Fitting a minibinder to a YpoC-like protein

How does a small protein grip a surface where aromatic rings lie among charges of both signs? The rings offer places to pack, but covering their charged neighbors means displacing water, and a side chain that suits a glutamate may repel the arginine beside it. That is the problem posed by this largely helical site on a YpoC-like domain-containing protein from Calidifontibacillus erzurumensis.

The target, possibly one domain of the full protein: MDEKEQLMMEKQRIEEIDQFFSLWEEEKEKLAEYFRLRDYQTALEPMLKQIESFMTCLFLINNQTISSINSALEEIEKLPIKPLNSKERLSFLLERPSHYHSFIQLSELFTELQKLFKKEIAIRKTKTRLG

The starting binder, a 94-residue minibinder: NKLTPEQKEAIKKFLEIAKKALAKDGKDFKVKLYDLNGEEPDEDLPPSMVLAIIDKNGQEYDLSLDGDKVEASKKDENGNWVEISVEELLKVIQ

Backbone model:
């Protein structure tokens, strides 16, 4: 296997995954304003989109794709890279997408997932340099 | 490092209400306690919890613990969660 091809594919993977976190940072400010104004109706669609985005990102980090929200929720327990207590927290979000507490939970989940992704990248780089 | 007096009071208020509701689960309402903490609990971090209540008519209510606040909400006709007083929620579980 060509080392140059492996590095390019890893860079492309990192860039693709990083776009989910960048999109969240953009939407997070808008959502925070909607909840501050108690505009739960306007928050609903962006919250649903970002919950789906989070789940897509979560599975992509684990080299998997989602077929449906319901099947994805059950498959979370099998994922090796995931925030702690992910199934219960995501189940809560899906039942209550326009709840202010759901926005806080989603923000924490994105932060935690990004930390886990950065840890995975760091571990991978260490193994490549040593091996 | 340490919880503020406001955080301690909110935790105490939430847990007292949750205890009463859980003891009566299945009588005039159904209740579930969600533990939403993402990291291992320790005494230096406030818990993140929601007490979910469904009355006999199917009306849904939540009591949320977040930082130094205990807040109540109910699901409206459009599926949105709108704020209500804690006193209104207490009437549901009395």
């Amino acid at each position: 296997m060509d080392e140059k091809e492996q590095l390019m594919m890893e860079k492309q993977r990192i860039e693709e995954i990083d776009q989910f976190f960048s999109l969240w940072e953009e939407e997070k400010e808008k959502l925070a304003e909607y909840f501050r104004l108690r505009d739960y109706q306007t928050a609903l669609e962006p919250m649903l989109k970002q919950i789906e985005s989070f789940m897509t990102c979560l599975f992509l980090i684990n080299n998997q794709t989602i077929s449906s929200i319901n099947s994805a929720l059950e498959e979370i327990e099998k994922l090796p890279i995931k925030p702690l207590n992910s199934k219960e927290r995501l189940s809560f979000l899906l039942e209550r997408p326009s709840h202010y507490h759901s926005f806080i939970q989603l923000s924490e989940l994105f932060t935690e997932l990004q930390k886990l992704f950065k840890k995975e990248i760091a571990i991978r780089k260490t193994k490549t340099r040593l091996g | 490092n340490k919880l503020t007096p406001e955080q301690k009071e909110a935790i105490k208020k939430f847990l007292e209400i949750a205890k009463k509701a859980l003891a009566k689960d299945g009588k005039d309402f159904k209740v579930k306690l969600y533990d939403l903490n993402g990291e291992e609990p320790d005494e230096d971090l406030p818990p993140s919890m929601v007490l979910a209540i469904i009355d006999k008519n199917g009306q849904e209510y939540d009591l949320s613990l977040d930082g130094d606040k205990v807040e109540a909400s109910k699901k409206d006709e459009n599926g949105n969660w709108v704020e209500i007083s804690v006193e209104e929620l207490l009437k549901v579980i009395q």

The structures and the direction of every binding change come from computation, with no measurement to confirm them.

At the start, binder Y34, L36 and V50 gather around target F92, while binder D62 and W81 meet target R96 and H99. Each variant carries one or more swaps in the binder and is compared with the best design so far.

What does D35N+N37Y do? Binder D35 makes backbone hydrogen bonds with target N85 and E88, and binder N37 makes one with N85.

Prediction: a gain, and both swaps are carried forward. The backbone bonds persist and Y37 packs against target L84 and N85. Binder Y34 adds a hydrogen bond to target R96, and binder L36 now rests on target E88. The new ring may help, as may removing a negative charge near E88, but the two cannot be separated.

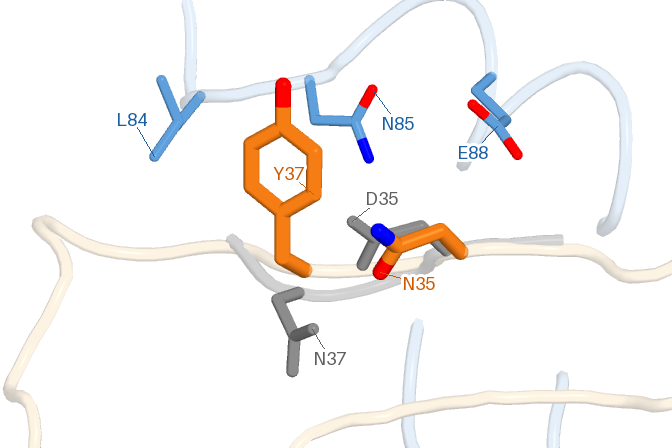
D35N+N37Y beside target L84, N85 and E88, with old side chains gray, new ones orange and target residues blue. Each close-up shows one of several predicted models, with close polar atoms joined by dashes; some don't hold up in repeat predictions, and the text doesn't count them.

How does K32Q+Y34R+L65A compare? Binder K32 has no steady target contact, and L65 only grazes target H101. Binder Y34 packs on target F92 and hydrogen bonds to E95 and R96.

Prediction: a large loss. R34 stays on F92 and forms salt bridges with target E88 and E95, but it also sits near the positive R96. The binder shifts, and its N35 loses the backbone bonds to the target. Any of the three swaps could be responsible.

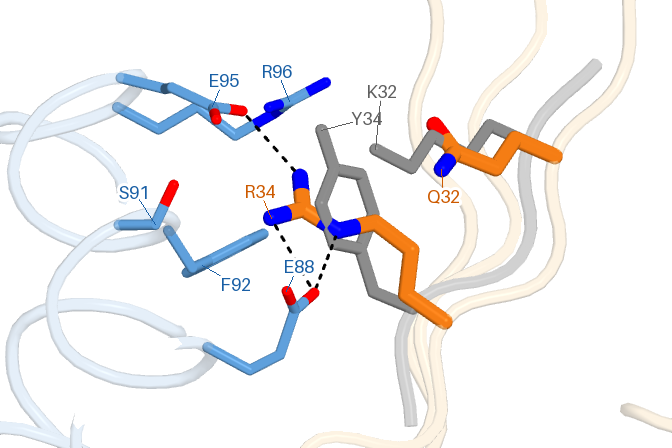
Y34R and K32Q, with target E88, S91, F92, E95 and R96.

What about Y34R alone? It replaces the binder ring that lies on target F92 and bonds to E95 and R96.

Prediction: the loss is large. No reliable bound arrangement emerges, so there are no new contacts to explain it. In this version of the binder, tyrosine is favored.

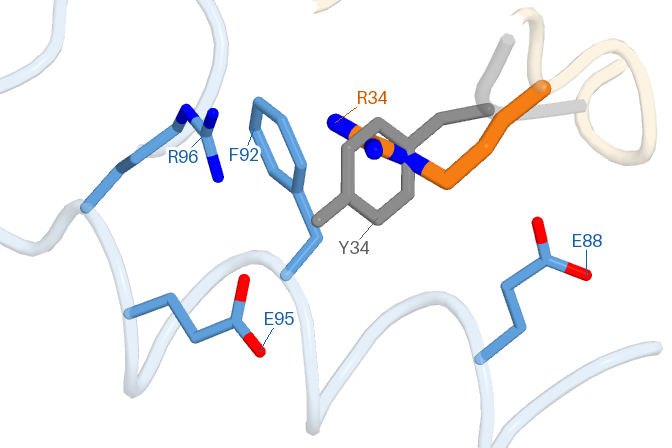
Y34R laid onto the earlier design's pose, near target E88, F92, E95 and R96.

What happens with Y34W+D62E+W81F? Along with Y34 on target F92, this changes binder D62, which forms a salt bridge with target R96 and a hydrogen bond with H99. Binder W81 packs on those same two residues and makes a backbone bond to target S98.

Prediction: a large loss, with the binder's placement uncertain. Each swap keeps its chemical class but changes size. Disturbing several neighbors of R96 at once may be too much, though no one swap can be blamed.

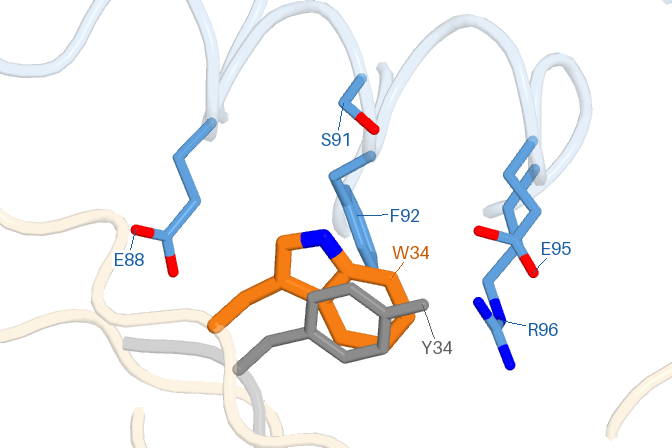
Y34W with target E88, S91, F92, E95 and R96.

How does the pair K32Q+Y34R fare? Binder K32 makes no lasting contact, while Y34 touches target F92, E95 and R96.

Prediction: essentially no change, so the best design so far stays. R34 packs on F92 and pairs with E95, still close to R96. Binder N35 loses its backbone bonds, but L36 gains one to target N85, and binder Y37 reaches target R89 and Q105. K32Q thus offsets the cost of Y34R without a steady contact of its own, perhaps by removing a positive charge two positions along the same strand.

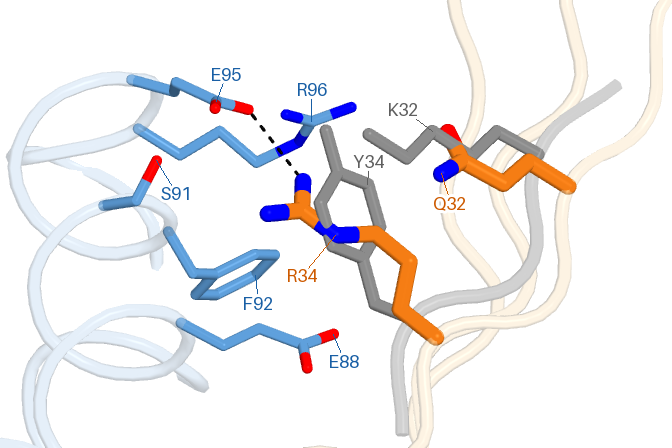
K32Q+Y34R near target E88, S91, F92, E95 and R96.

And Y34R+L65A? This changes the binder tyrosine on target F92 together with the leucine that brushes target H101.

Prediction: a large loss, with no dependable model of the complex. Y34R alone does likewise, so this says little about the alanine.

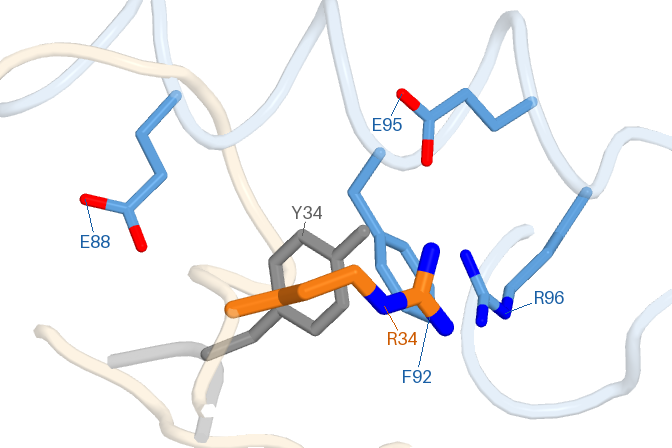
Y34R placed on the earlier design's pose, with target E88, F92, E95 and R96.

What does N35R change? Binder N35 meets target N85 and E88 through backbone hydrogen bonds.

Prediction: a loss. R35 keeps those bonds but forms no salt bridge with E88. Elsewhere, binder Y34 lets go of target R96, binder L36 of target E88, and binder N80 of target Q41. The long side chain may unsettle the fit while adding nothing itself.

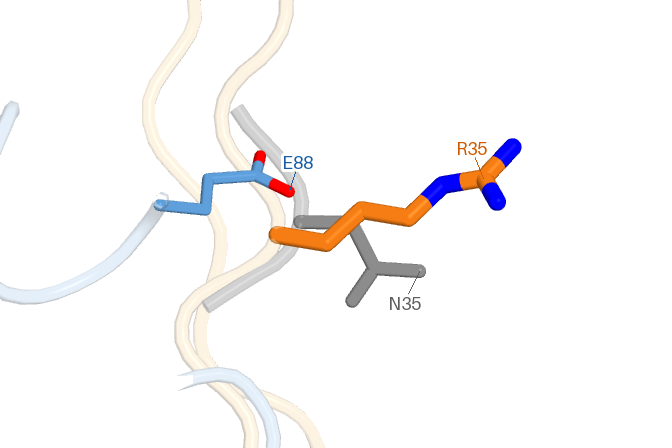
N35R beside target E88.

Where does D62E+L65Q+D66E lead? Binder D62 engages target R96 and H99, while binder L65 skims target H101 and D66 packs against it.

Prediction: to a large loss, without a trustworthy bound structure. Both acids grow longer and the leucine turns polar. Altered reach or a less stable strand could be the cause, but the swaps are not tested separately.

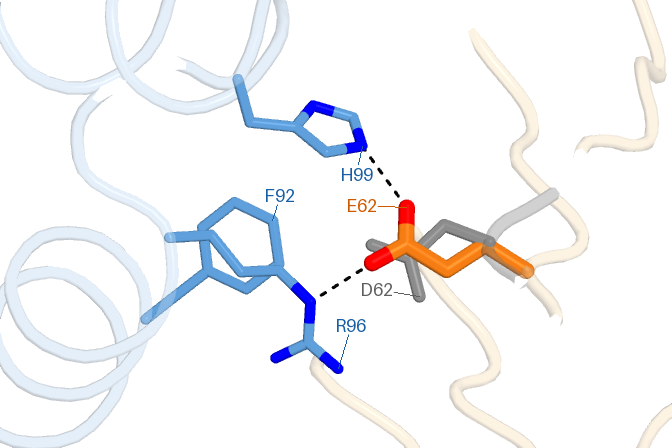
D62E with target F92, R96 and H99.

What is the effect of G38R? Binder G38 has no side chain and only faint contact with target L84, R89 and E112.

Prediction: a gain, and the swap is kept. The binder's new R38 packs against target E108 and forms a salt bridge with it. Arginine's length and charge probably let it use an acid that glycine cannot reach.

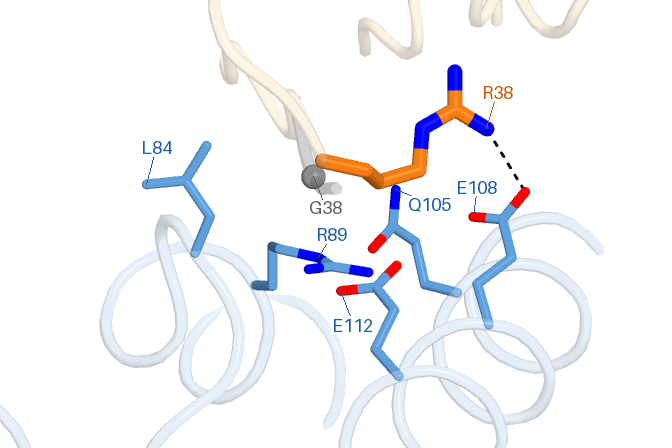
G38R among target L84, R89, Q105, E108 and E112.

What does L65A do by itself? Binder L65 makes only glancing contact with target H101.

Prediction: the single swap brings a large loss. A65 has no steady target contact, binder Y34 loses its bond to target R96, and binder D66 moves away from the like charge of target E108. These small changes hardly explain the result. Leucine may instead support the binder's own structure, holding neighboring residues in place.

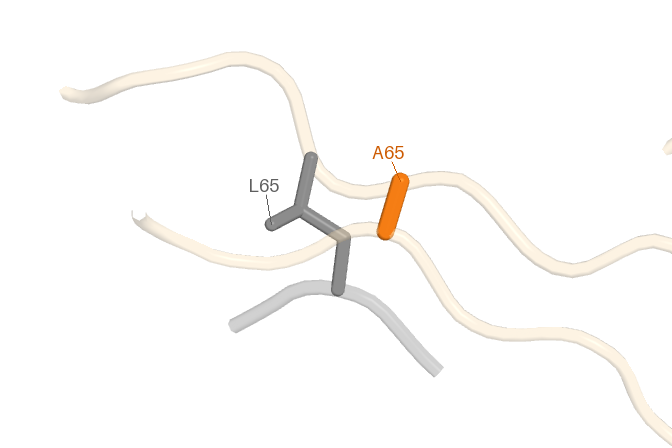
L65A, with no target residue close enough to be drawn.

How does Y34R+L65A behave now that the binder carries G38R? As before, binder Y34 contacts target F92, E95 and R96, and L65 lies at the fringe of target H101.

Prediction: a large loss here too. The binder sits differently, with R34 on F92 but unpaired with E95, and A65 making no lasting contact. L65A is costly enough alone that the arginine's share is unclear.

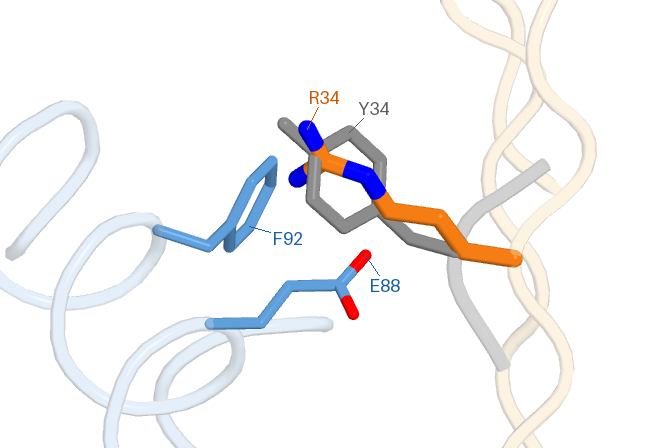
Y34R near target E88 and F92, with the old binder laid onto the new pose.

What comes of N35H+V82W? Binder N35 makes backbone bonds with target N85 and E88, and binder V82 packs on target Y40.

Prediction: a large loss. H35 keeps the backbone bonds and W82 still lies on Y40, so the contacts offer no explanation. Both side chains are bulkier, yet neither finds a new partner.

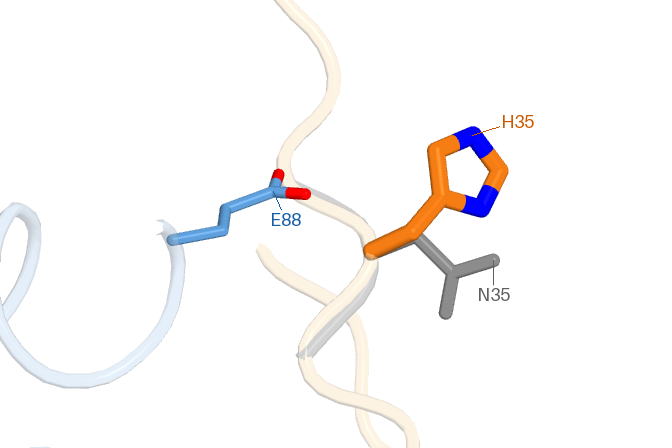
N35H beside target E88.

How about N35G+N78E? This removes the side chain from binder N35, whose backbone meets target N85 and E88, and adds a charge at binder N78, which just brushes target Q41.

Prediction: the pair gives a large loss and no well-defined complex. Glycine could loosen the strand that presents those backbone bonds, but N78E may also contribute.

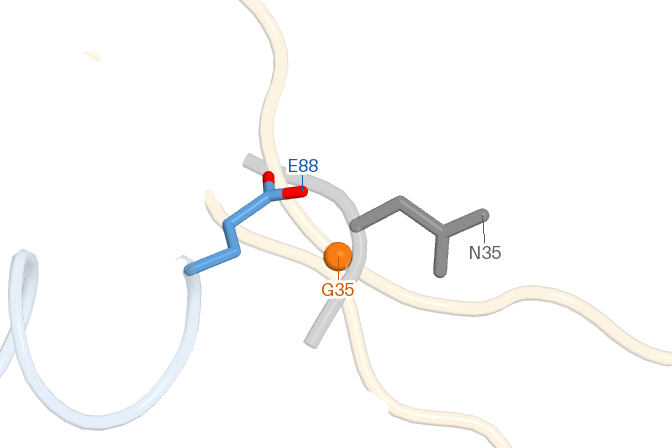
N35G laid onto the earlier design's pose, next to target E88.

What does R38P+E40D+W81Y bring? Binder R38 pairs with target E108, binder E40 grazes target L84, and binder W81 packs on target R96 and H99.

Prediction: a loss. P38 and D40 both pack on L84, and Y81 keeps the tryptophan's partners. The E108 salt bridge goes, as do binder L36's backbone bond to target Q105 and binder Y37's packing on target N85. Proline may distort this stretch of backbone, though its effect is not isolated.

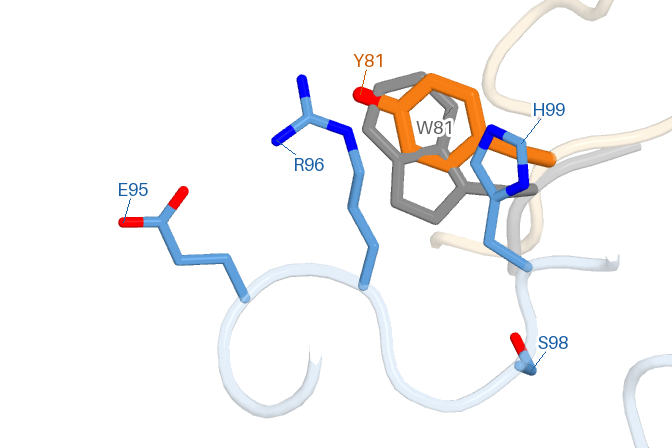
W81Y with target E95, R96, S98 and H99.

What happens with Y34R+E40T? Binder Y34 still sits on target F92, bonded to E95 and R96, and binder E40 has little contact beyond a touch on target L84.

Prediction: a gain, and both swaps go forward. R34 packs on F92 and forms a salt bridge with E95, despite the nearby R96. T40 remains peripheral. Binder S64 gains a hydrogen bond to target H101, while binder N35 loses its bond to target E88. Since Y34R alone fares badly in an earlier design, its value seems to depend on the surrounding sequence, which here includes G38R and E40T.

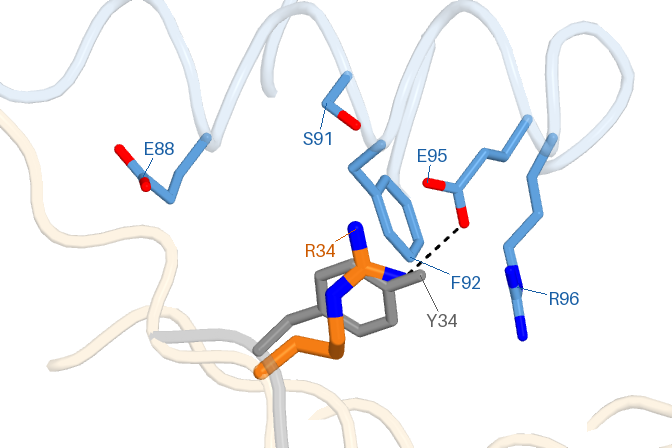
Y34R with target E88, S91, F92, E95 and R96.

How does R38G+P46A+L65Y turn out? Binder R38 packs on target R89 and E108, forming a salt bridge with the latter. Binder P46 has no steady contact, and L65 skims target H101.

Prediction: a gain, so all three are kept. None of the new residues does more than graze the target, but other contacts appear. Binder E39 and P41 make backbone bonds with target E112 and K115, respectively, and binder E43 pairs with target K119. The swaps may together let this segment settle against the target, outweighing the surrendered salt bridge. Tyrosine also preserves the bulk at position 65 that alanine lacks.

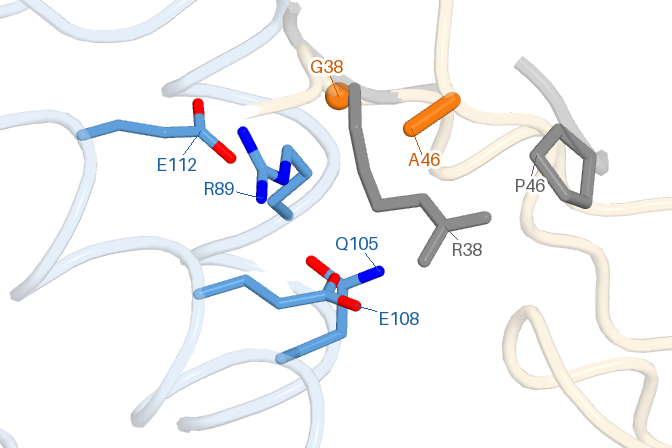
R38G and P46A, with target R89, Q105, E108 and E112.

What does R34Y do in this setting? Binder R34 lies on target F92 and pairs with E95, close to R96.

Prediction: a loss, so arginine stays. Y34 keeps the F92 packing but offers E95 a hydrogen bond in place of the salt bridge. Binder S64 loses its bond to target H101, binder D66 its packing there, and binder N80 its bond to target Q41. In this background arginine itself is favored, possibly because its charge pairing steadies the wider interface.

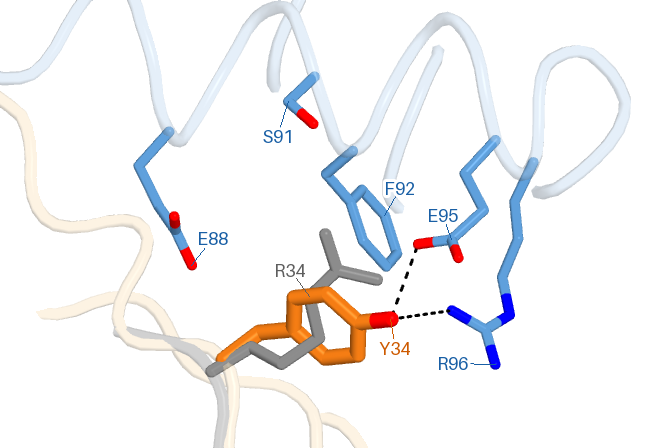
R34Y near target E88, S91, F92, E95 and R96.

The best design overall carries Y34R+D35N+N37Y+E40T+P46A+L65Y, with glycine restored at position 38. It shows a large predicted gain over the start, and its interface is modelled with confidence.

Its sequence: NKLTPEQKEAIKKFLEIAKKALAKDGKDFKVKLRNLYGETPDEDLAPSMVLAIIDKNGQEYDLSYDGDKVEASKKDENGNWVEISVEELLKVIQ

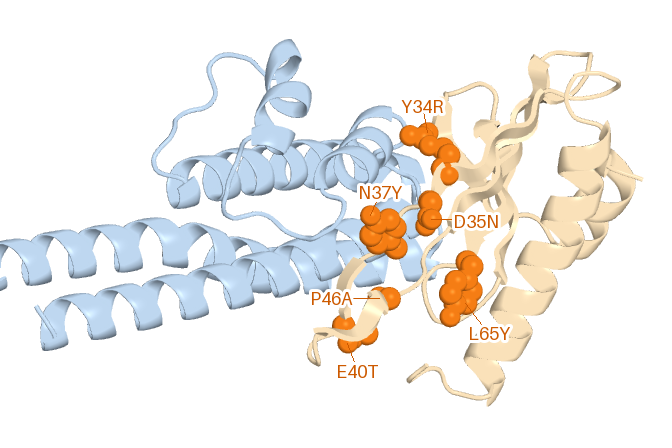
The final complex, with the target pale blue, the binder pale orange and side chains that differ from the start as orange spheres.

So what does this target want? The predictions favor covering target F92 with nonpolar surface from binder L36, V50 and position 34. Arginine at 34 also pairs with target E95, but is preferred over tyrosine only in the right background. Along the target's N85 loop, they favor a compact, neutral N35 and an aromatic Y37, with backbone bonds intact.

The favored design keeps a short acid, binder D62, and a large ring, W81, against target R96 and H99. Small polar binder residues S48, S64 and S73 bond to target H101 or H99, and binder V82 covers target Y40. At the edges, binder E43 meets target K115 and K119, and binder E83 meets target R38. Arginine at binder position 38 can use target E108, though the best combination does without it.

The predictions argue against alanine at binder position 65, where bulk seems to matter despite little target contact, and against arginine at 35. Histidine or glycine at 35, glutamate at 62 and proline at 38 appear only in losing combinations, so they warrant caution without being individually ruled out.